Tuning a nanobody against the bacterial protein LFE_0963

An aspartate on a loop of LFE_0963, a putative regulatory protein from bacteria, marked the site studied here, placing a negative charge right beside a patch of oily side chains. A nanobody directed at this site was mutated stepwise, with each mutant built on the best design so far, called the template. Nothing here rests on measurement: every structure and every effect on binding was predicted.

Target sequence: MSSRTQAFVNIGLGNVVAMGHIISIVGVNSAPVRRMREAAQEKNLLIDASEGRRTRSVIIMDSGHIILSALQPETLGNRMNGREEDSDAGDSE

Starting nanobody: QLQLVESGGGLVQAGGSMRLSCAASRNVADFAMGWHRQAPGKQRELVAKIFDVFTSYADSVKGRFTISRDNTKNTVYLQMNSLKVEDTAVYYCAAYTGPPAGRYWGQGTQVTVSS

Predicted structure:
């Protein structure tokens, strides 16, 4: 795996996130995730990067931000591991 | 102001176990918390982070180290098992406070693993 300065991952629709600040990328269907989304919304720390598309991933940041993406967790994981080219064209997933 | 105080470090034989504690001076239940370490001559590196029930670990410590927290005591723990000489470092507790991202550090606690 190559070394990268200020490594970022494309989370869909032209949005990027600093990988070093990601705690976890999880699916949308659990009580802890719903609790964290609600708390982040109340604190104005919820960022909706799915842009009206179906949310498929919840990205948990060490800053307390919760970021919603339309990409599958597996897709984001592969991008972070360097197994998949980032794409800025509309996401199919 | 938030103050973080680490404890539990010391000398331990390779293969042994040790638990570090980080006491926070204020309620930190809503913050992500973490442990970092700095070995002699190296840059400080992330070891583990926790936010609510979610955790992440550096590859070098996965399966051996466990981060946990007790919010009633405003304390974060690092359970270190199967210690290796390479784990020798000063271990720092960190709190990650909201945007613009602030970070608070403790003073550090020395962990020395002897062969």
């Amino acid at each position: 795996m190559s070394s990268r300065t200020q490594a970022f991952v494309n989370i869909g629709l032209g949005n990027v996130v600093a990988m070093g600040h990601i705690i976890s990328i999880v699916g949308v269907n659990s009580a802890p995730v719903r609790r964290m989304r609600e708390a982040a919304q109340e604190k104005n720390l919820l960022i909706d990067a799915s842009e009206g598309r179906r949310t498929r991933s919840v990205i948990i940041m060490d800053s307390g931000h919760i970021i919603l993406s339309a990409l599958q967790p597996e897709t984001l994981g592969n991008r972070m591991n360097g197994r998949e080219e980032d794409s800025d064209a509309g996401d199919s997933e | 102001q938030l103050q973080l105080v680490e404890s539990g470090g010391g000398l331990v034989q390779a293969g042994g176990s040790m638990r570090l504690s980080c006491a926070a001076s204020r309620n930190v239940a809503d913050f992500a918390m973490g442990w970092h370490r700095q070995a002699p001559g190296k840059q400080r590196e992330l070891v583990a982070k926790i936010f609510d029930v979610f955790t992440s670990y550096a590859d070098s410590v996965k399966g051996r180290f466990t981060i946990s927290r007790d919010n009633t005591k405003n304390t974060v723990y690092l359970q270190m098992n199967s210690l290796k000489v390479e784990d020798t470092a000063v271990y720092y507790c960190a709190a990650y406070t909201g945007p613009p991202a602030g970070r608070y550090w403790g003073q550090g606690t020395q962990v020395t693993v002897s062969s």

Residues are numbered sequentially along each chain, not by an antibody scheme. In the starting model, that aspartate, D62, formed a salt bridge with the nanobody's K49 and lay against its A32 and Y96. The nanobody's F51 and F54, in CDR2, covered the oily patch, which included the target's I23, V26, M36 and I60. Further salt bridges joined the nanobody's D30 and D52 to the target's K43 and R35, respectively.

The first mutant, G98S, changed a CDR3 glycine that only grazed the target's S63. In a word, predicted binding was better, and this mutant became the template. The serine's backbone formed a hydrogen bond with the backbone of S63. Since glycine has the same backbone groups, the side chain probably helped indirectly, by making the loop less flexible.

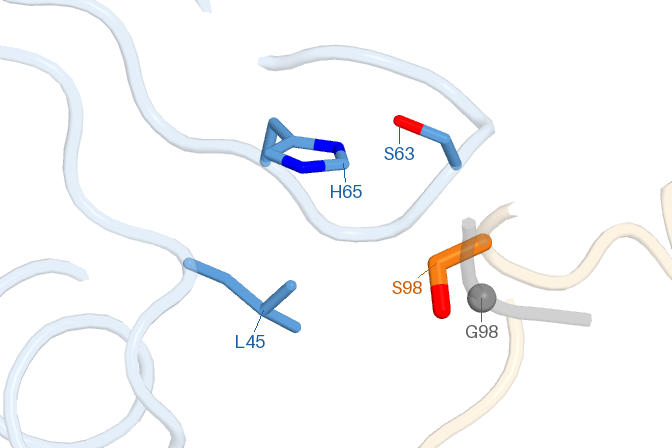
G98S is shown near the target's L45, S63 and H65, with the old side chain in gray, the new one in orange and target residues in blue. The close-ups each come from a single predicted structure, whose polar contacts are dashed; the text follows the consensus of the predictions, so the two can differ.

T55M replaced a CDR2 threonine that brushed the target's I23. The prediction amounted to a neutral change, and the template stayed as it was. Methionine made the same faint contact, which suggested that its extra length found little to rest on.

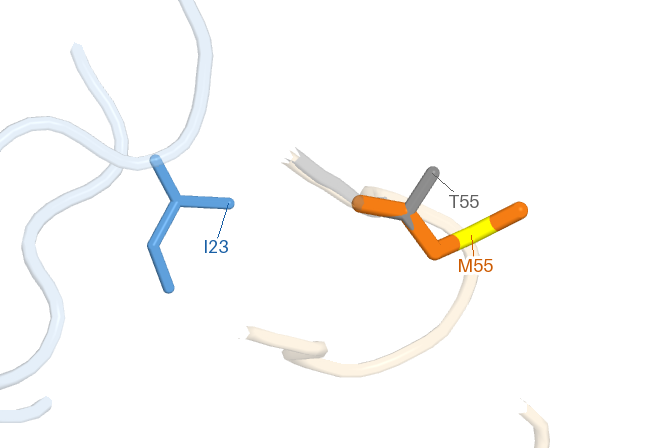
T55M is shown beside the target's I23.

V53Q put a polar amide in place of a CDR2 valine that rested on P32, in a target helix. The mutation was predicted to be highly unfavorable for binding and was dropped. The mutant could not be placed on the target with confidence, so its contacts were unknown. A compact nonpolar side chain plausibly suited the proline ring better.

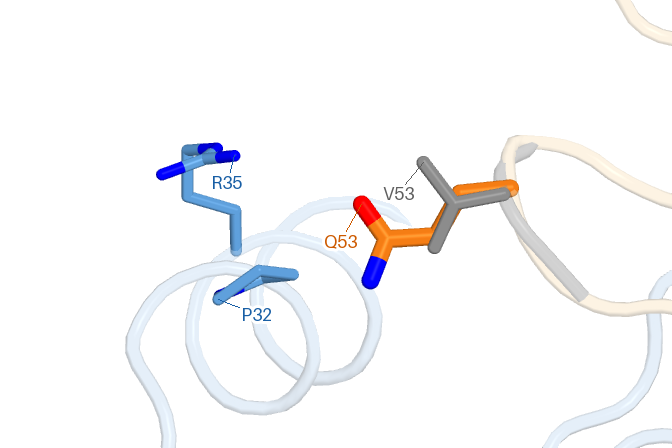
V53Q is shown with the target's P32 and R35.

F54W enlarged the CDR2 phenylalanine that lay against the target's S24, V26, P32, M36 and I60. Predicted affinity stood far below that of the template, which was kept. No reliable binding arrangement emerged. Tryptophan's double ring may have been too bulky for a space bounded by both strand and helix.

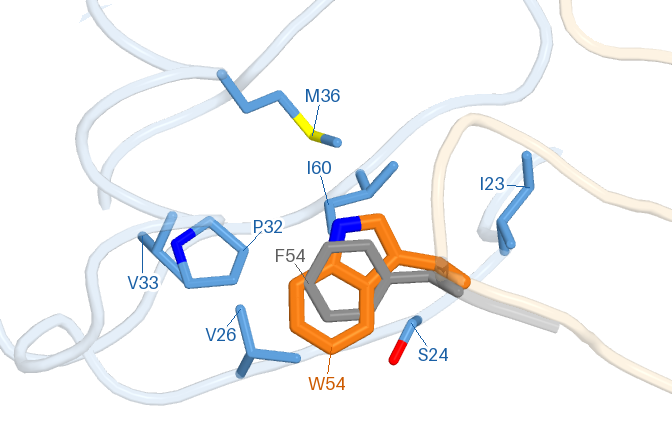
F54W is shown among the target's S24, V26, P32, M36 and I60.

S56R lengthened a CDR2 serine that sat against the target's I23. As far as modelled binding went, the mutation was beneficial, and it joined G98S in the template. Arginine kept the I23 contact and added hydrogen bonds to the backbone of the target's M19 and I22. Either its polar tip or its long hydrocarbon stem could have supplied the gain.

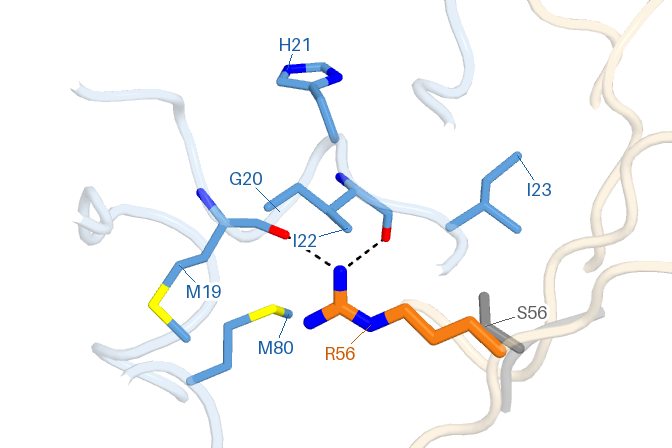
S56R is shown along the target's M19 to I23.

A101P altered a CDR3 alanine that had no lasting contact with the target. What it did, basically, was leave predicted binding as it was, so it was not adopted. The proline also stayed clear of the target. Elsewhere the nanobody's S98 settled against the target's S63, with no evident net benefit.

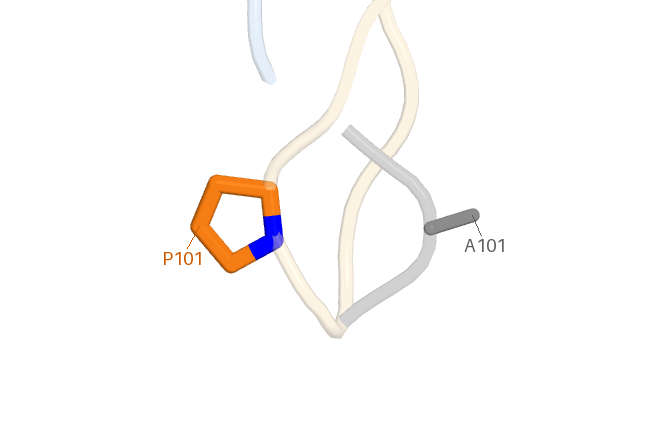
A101P is shown with the old nanobody laid onto the new pose and no target residue near enough to draw.

A32V/R56L changed the CDR1 alanine lying against the target's D62, along with the arginine that reached the target's M19, I22 and I23. Put briefly, the prediction was far worse, and the template was retained. The modelling gave no trustworthy complex. Valine may have crowded D62, or branched leucine may have fitted poorly, but the two effects could not be separated.

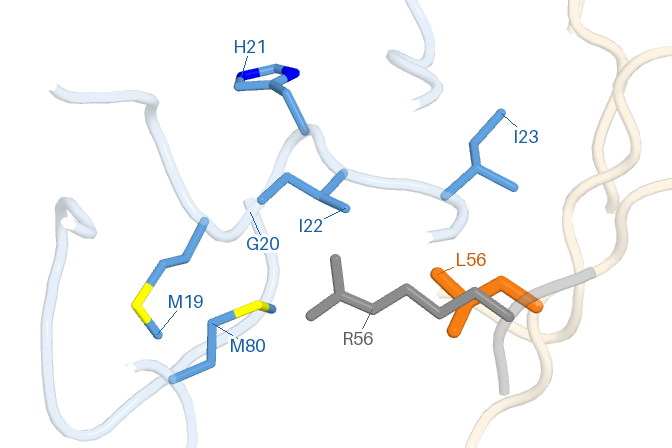
R56L, from A32V/R56L, is shown with the target's M19 to I23.

A32S added a hydroxyl to that same alanine beside the target's D62. In summary, it was a predicted setback, and alanine stayed. Serine preserved the contact and even made a hydrogen bond to the D62 backbone. Burying a hydroxyl means stripping water from it, and the new bond may not have repaid that cost.

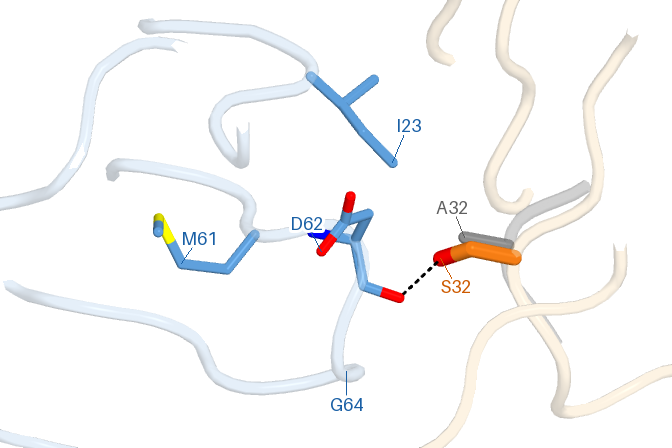
A32S is shown with the target's I23, M61, D62 and G64.

V53Q/R56D replaced both the valine on the target's P32 and the arginine bonded to the target's M19 and I22. The pair was computed to be very unfavorable for binding and was discarded. No dependable pose was found. V53Q had done similar harm alone, so aspartate's share was uncertain, although an acid is generally a poor partner for backbone carbonyls.

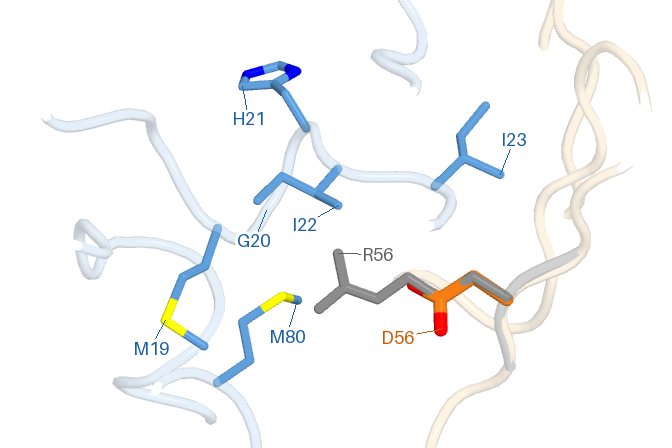
R56D, from V53Q/R56D, is shown near the target's M19 to I23, with the mutant laid onto the template's pose.

S98T/R103H made two changes in CDR3. The serine had leaned on the target's L45 and bonded to the backbone of its S63, while the arginine had skimmed the target's H21. Predicted affinity rose above that of the template, and both mutations were carried forward. T98 formed a hydrogen bond to the S63 backbone, and H103 had no consistent contact. Threonine's branch may have steadied the loop, but neither mutation was tested alone.

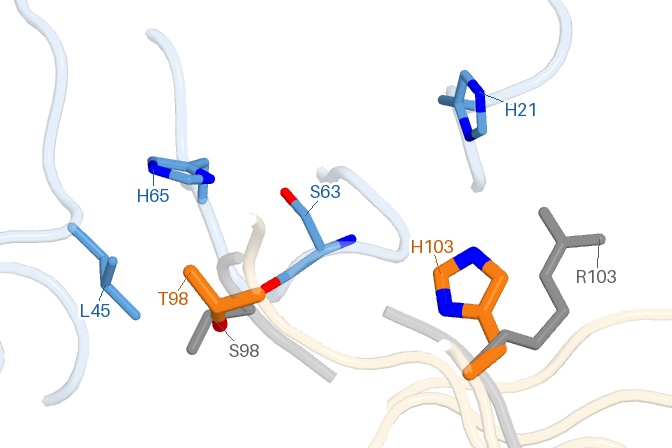
S98T/R103H is shown with the target's H21, L45, S63 and H65.

T97S/T98S removed a methyl group from each of two CDR3 threonines, the first lightly touching the target's S63 and the second bonded to its backbone. For predicted binding, the pair was detrimental, and both threonines stayed. S97 still brushed S63, while S98 only grazed the target's L45, S63 and H65 and lacked the hydrogen bond. Serine at 98 had made such a bond earlier, so the loss may have reflected a loop loosened by removing both branches.

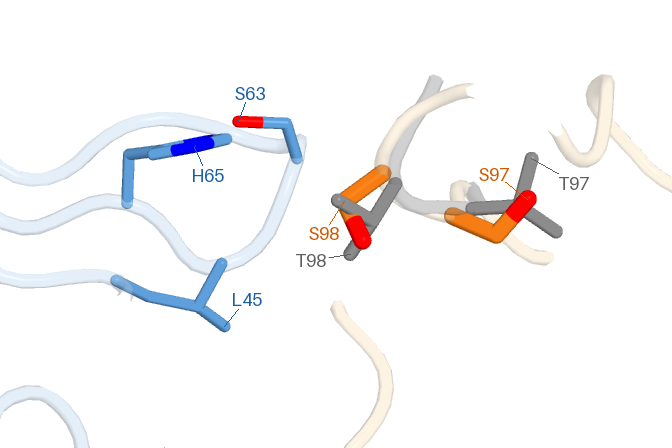
T97S/T98S is shown with the target's L45, S63 and H65.

F54V shrank the phenylalanine that spanned the target's S24, V26, P32, M36 and I60. Its basic effect was to reduce predicted binding sharply, and it was rejected. Valine touched the target's I23, S24 and I60 but no longer reached V26 or the helix residues P32 and M36. Together with the tryptophan result, this suggested a space closely matched to phenylalanine.

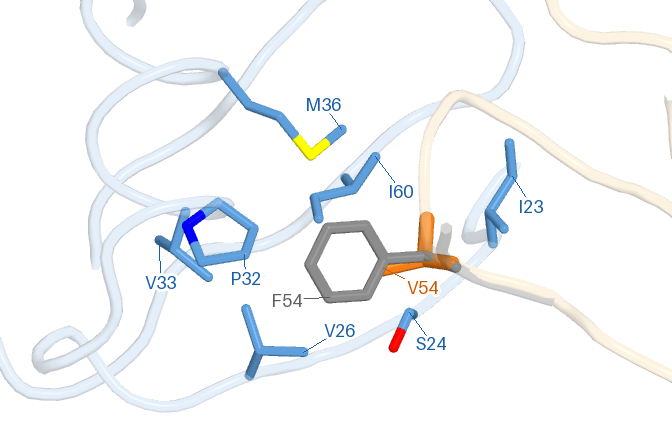
F54V is shown among the target's I23, S24, V26, P32, M36 and I60.

V53S/T98G changed the valine on the target's P32 and the threonine bonded to the target's S63. In short, computed binding was much worse, and the template held. Serine made no stable contact, and glycine scarcely reached S63. The nanobody's D52 also lost its salt bridge to the target's R35, and its F54 came away from P32. Valine may therefore have braced its CDR2 neighbors, though the glycine could share the blame for the decline.

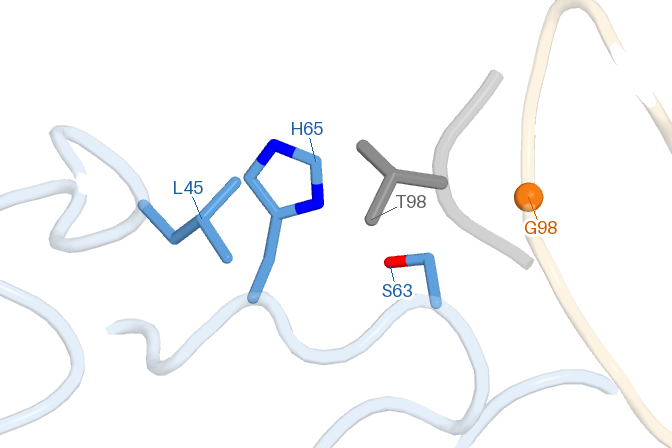
T98G, from V53S/T98G, is shown with the target's L45, S63 and H65.

K49Y replaced the CDR2 lysine that paired with the target's D62, bonded to the backbone of its G20 and lay along its I23. The prediction came down to a major setback, so lysine stayed. The mutant had no convincing placement on the target. A rigid, uncharged ring probably could not replace a flexible chain whose positive tip served both an acid and a carbonyl.

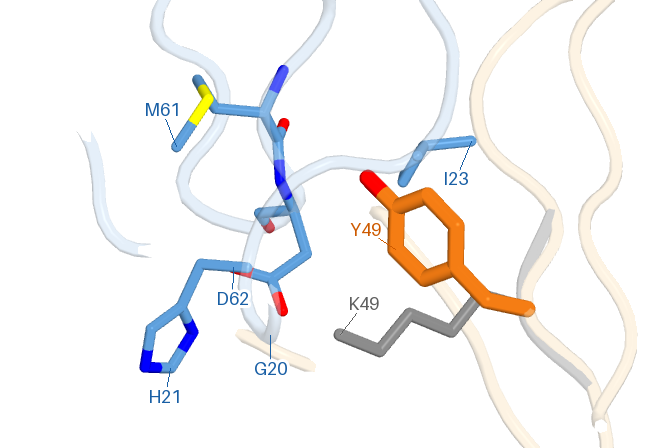
K49Y is shown near the target's G20, H21, I23 and D62, with the mutant laid onto the template's pose.

R56M exchanged the arginine that lay on the target's I23 and bonded to its M19 and I22. The mutation was predicted to be neutral for binding, and arginine remained in the template. Methionine kept the I23 contact without the hydrogen bonds. Those bonds thus appeared dispensable, provided that a long, flexible side chain covered I23.

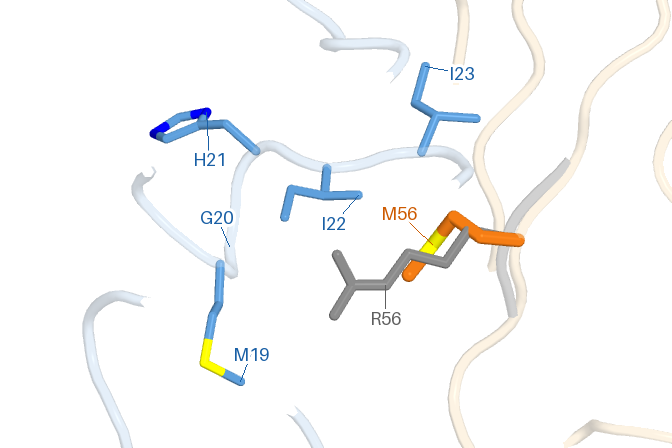
R56M is shown along the target's M19 to I23.

R56S/T98G restored two starting residues, removing the arginine at the target's M19, I22 and I23 and the threonine at its S63. Expected affinity fell far below that of the template, which was unchanged. Serine still touched I23 and glycine brushed S63, but the hydrogen bonds at both positions were gone. A new contact between the nanobody's P99 and the target's H65 did not compensate. The result fitted the earlier gains at 56 and 98.

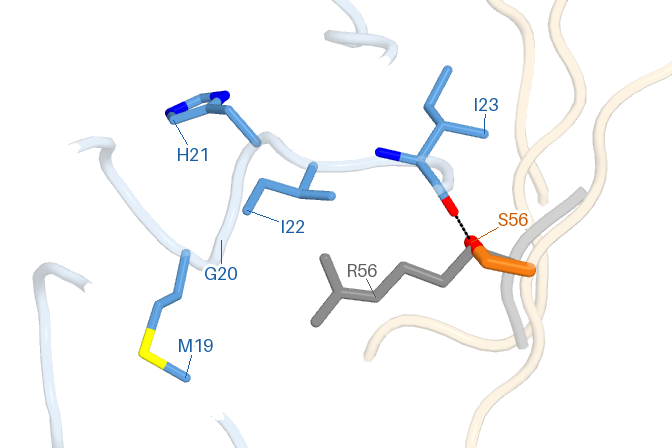
R56S, from R56S/T98G, is shown with the target's M19 to I23.

V53L/R56Y enlarged the valine on the target's P32 and put an aromatic ring in place of the arginine over the target's I23. As far as predicted binding went, the pair was severely detrimental and was set aside. No credible complex was available to explain why. Either side chain might have been the wrong shape for its place.

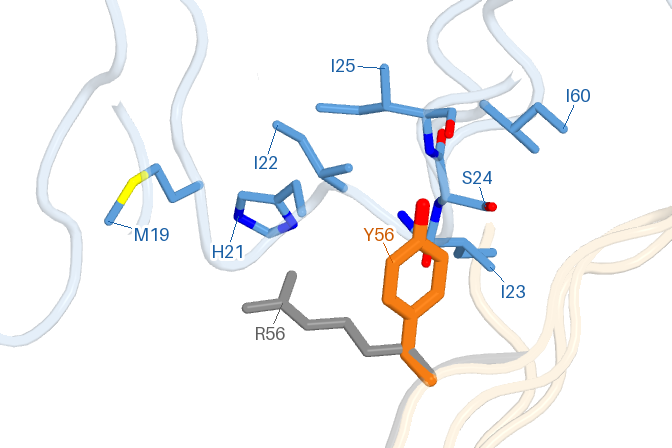
R56Y, from V53L/R56Y, is shown near the target's M19, I22, I23 and S24, with the mutant laid onto the template's pose.

Y96K put a positive charge in place of the CDR3 tyrosine resting against the target's D62. What it did, in essence, was greatly weaken predicted binding, and tyrosine was kept. Yet the new lysine touched D62, formed a salt bridge with it and made a hydrogen bond to the target's H21. Meanwhile the nanobody's K49 lost its packing against D62. The two lysines may have competed for one acid, and the loss of the ring may have added to the cost.

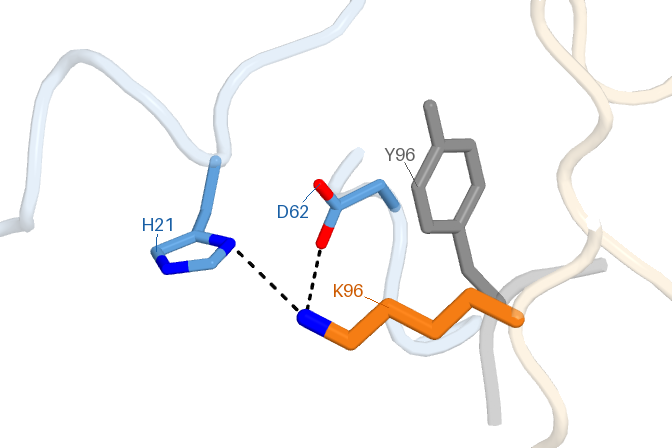
Y96K is shown with the target's H21 and D62.

K49T/P99R changed the lysine that engaged the target's G20, I23 and D62, together with a CDR3 proline in glancing contact with the target's S63. In two words, the prediction was far worse, and the template stood. The mutant's position on the target was too uncertain to interpret. Loss of the lysine was the likelier cause, given K49Y, but P99R was never tested alone.

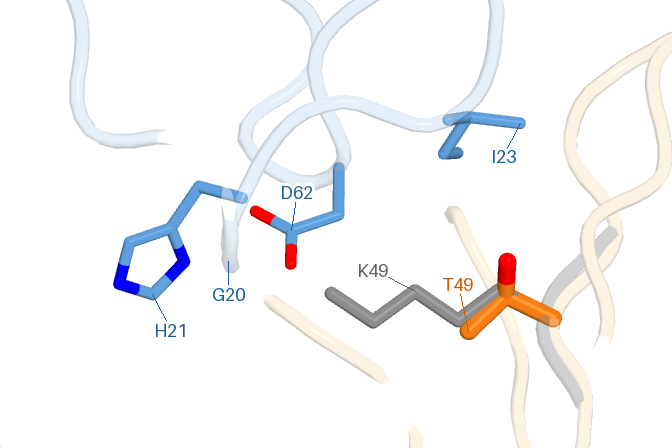
K49T, from K49T/P99R, is shown near the target's G20, H21, I23 and D62, with the mutant laid onto the template's pose.

The best design overall carried S56R/G98T/R103H relative to the start. It was predicted to bind far better than the starting nanobody, although confidence in its modelled interface was only moderate.

Final nanobody: QLQLVESGGGLVQAGGSMRLSCAASRNVADFAMGWHRQAPGKQRELVAKIFDVFTRYADSVKGRFTISRDNTKNTVYLQMNSLKVEDTAVYYCAAYTTPPAGHYWGQGTQVTVSS

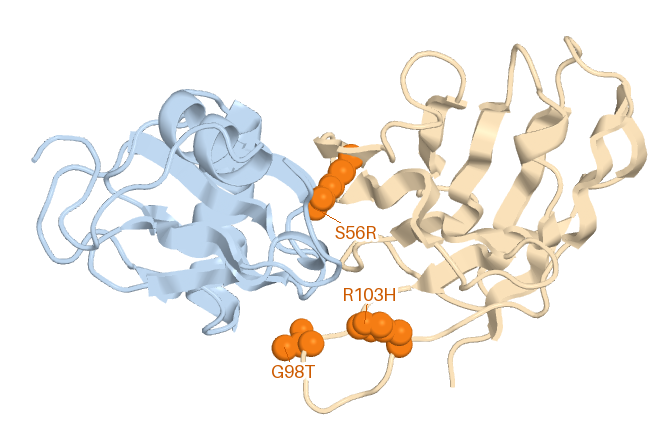
The whole final complex is shown with the target in pale blue, the nanobody in pale orange and the side chains of S56R/G98T/R103H as orange spheres.

The predictions favored a binder whose interface was carried mainly by CDR2. On the target's oily patch, that meant phenylalanine at nanobody position 54, supported by F51, which was never varied, and a compact valine at 53 against the target's P32. Around the target's D62, they favored lysine at 49, alanine at 32 and tyrosine at 96. The salt bridges from the nanobody's D30 and D52 persisted in the final model, but neither residue was mutated.

The predicted gains came at the edges of this core. Nanobody position 56 did best with a long, flexible side chain, arginine or methionine, over the target's I23. Position 98 did best with a residue that held CDR3 against the backbone of the target's S63, either serine or, together with H103, threonine. The predictions argued against resizing the nanobody's F54, making positions 53 or 32 polar, removing K49, or placing another lysine at 96. Even a new hydrogen bond or salt bridge did not make a change to that core worthwhile.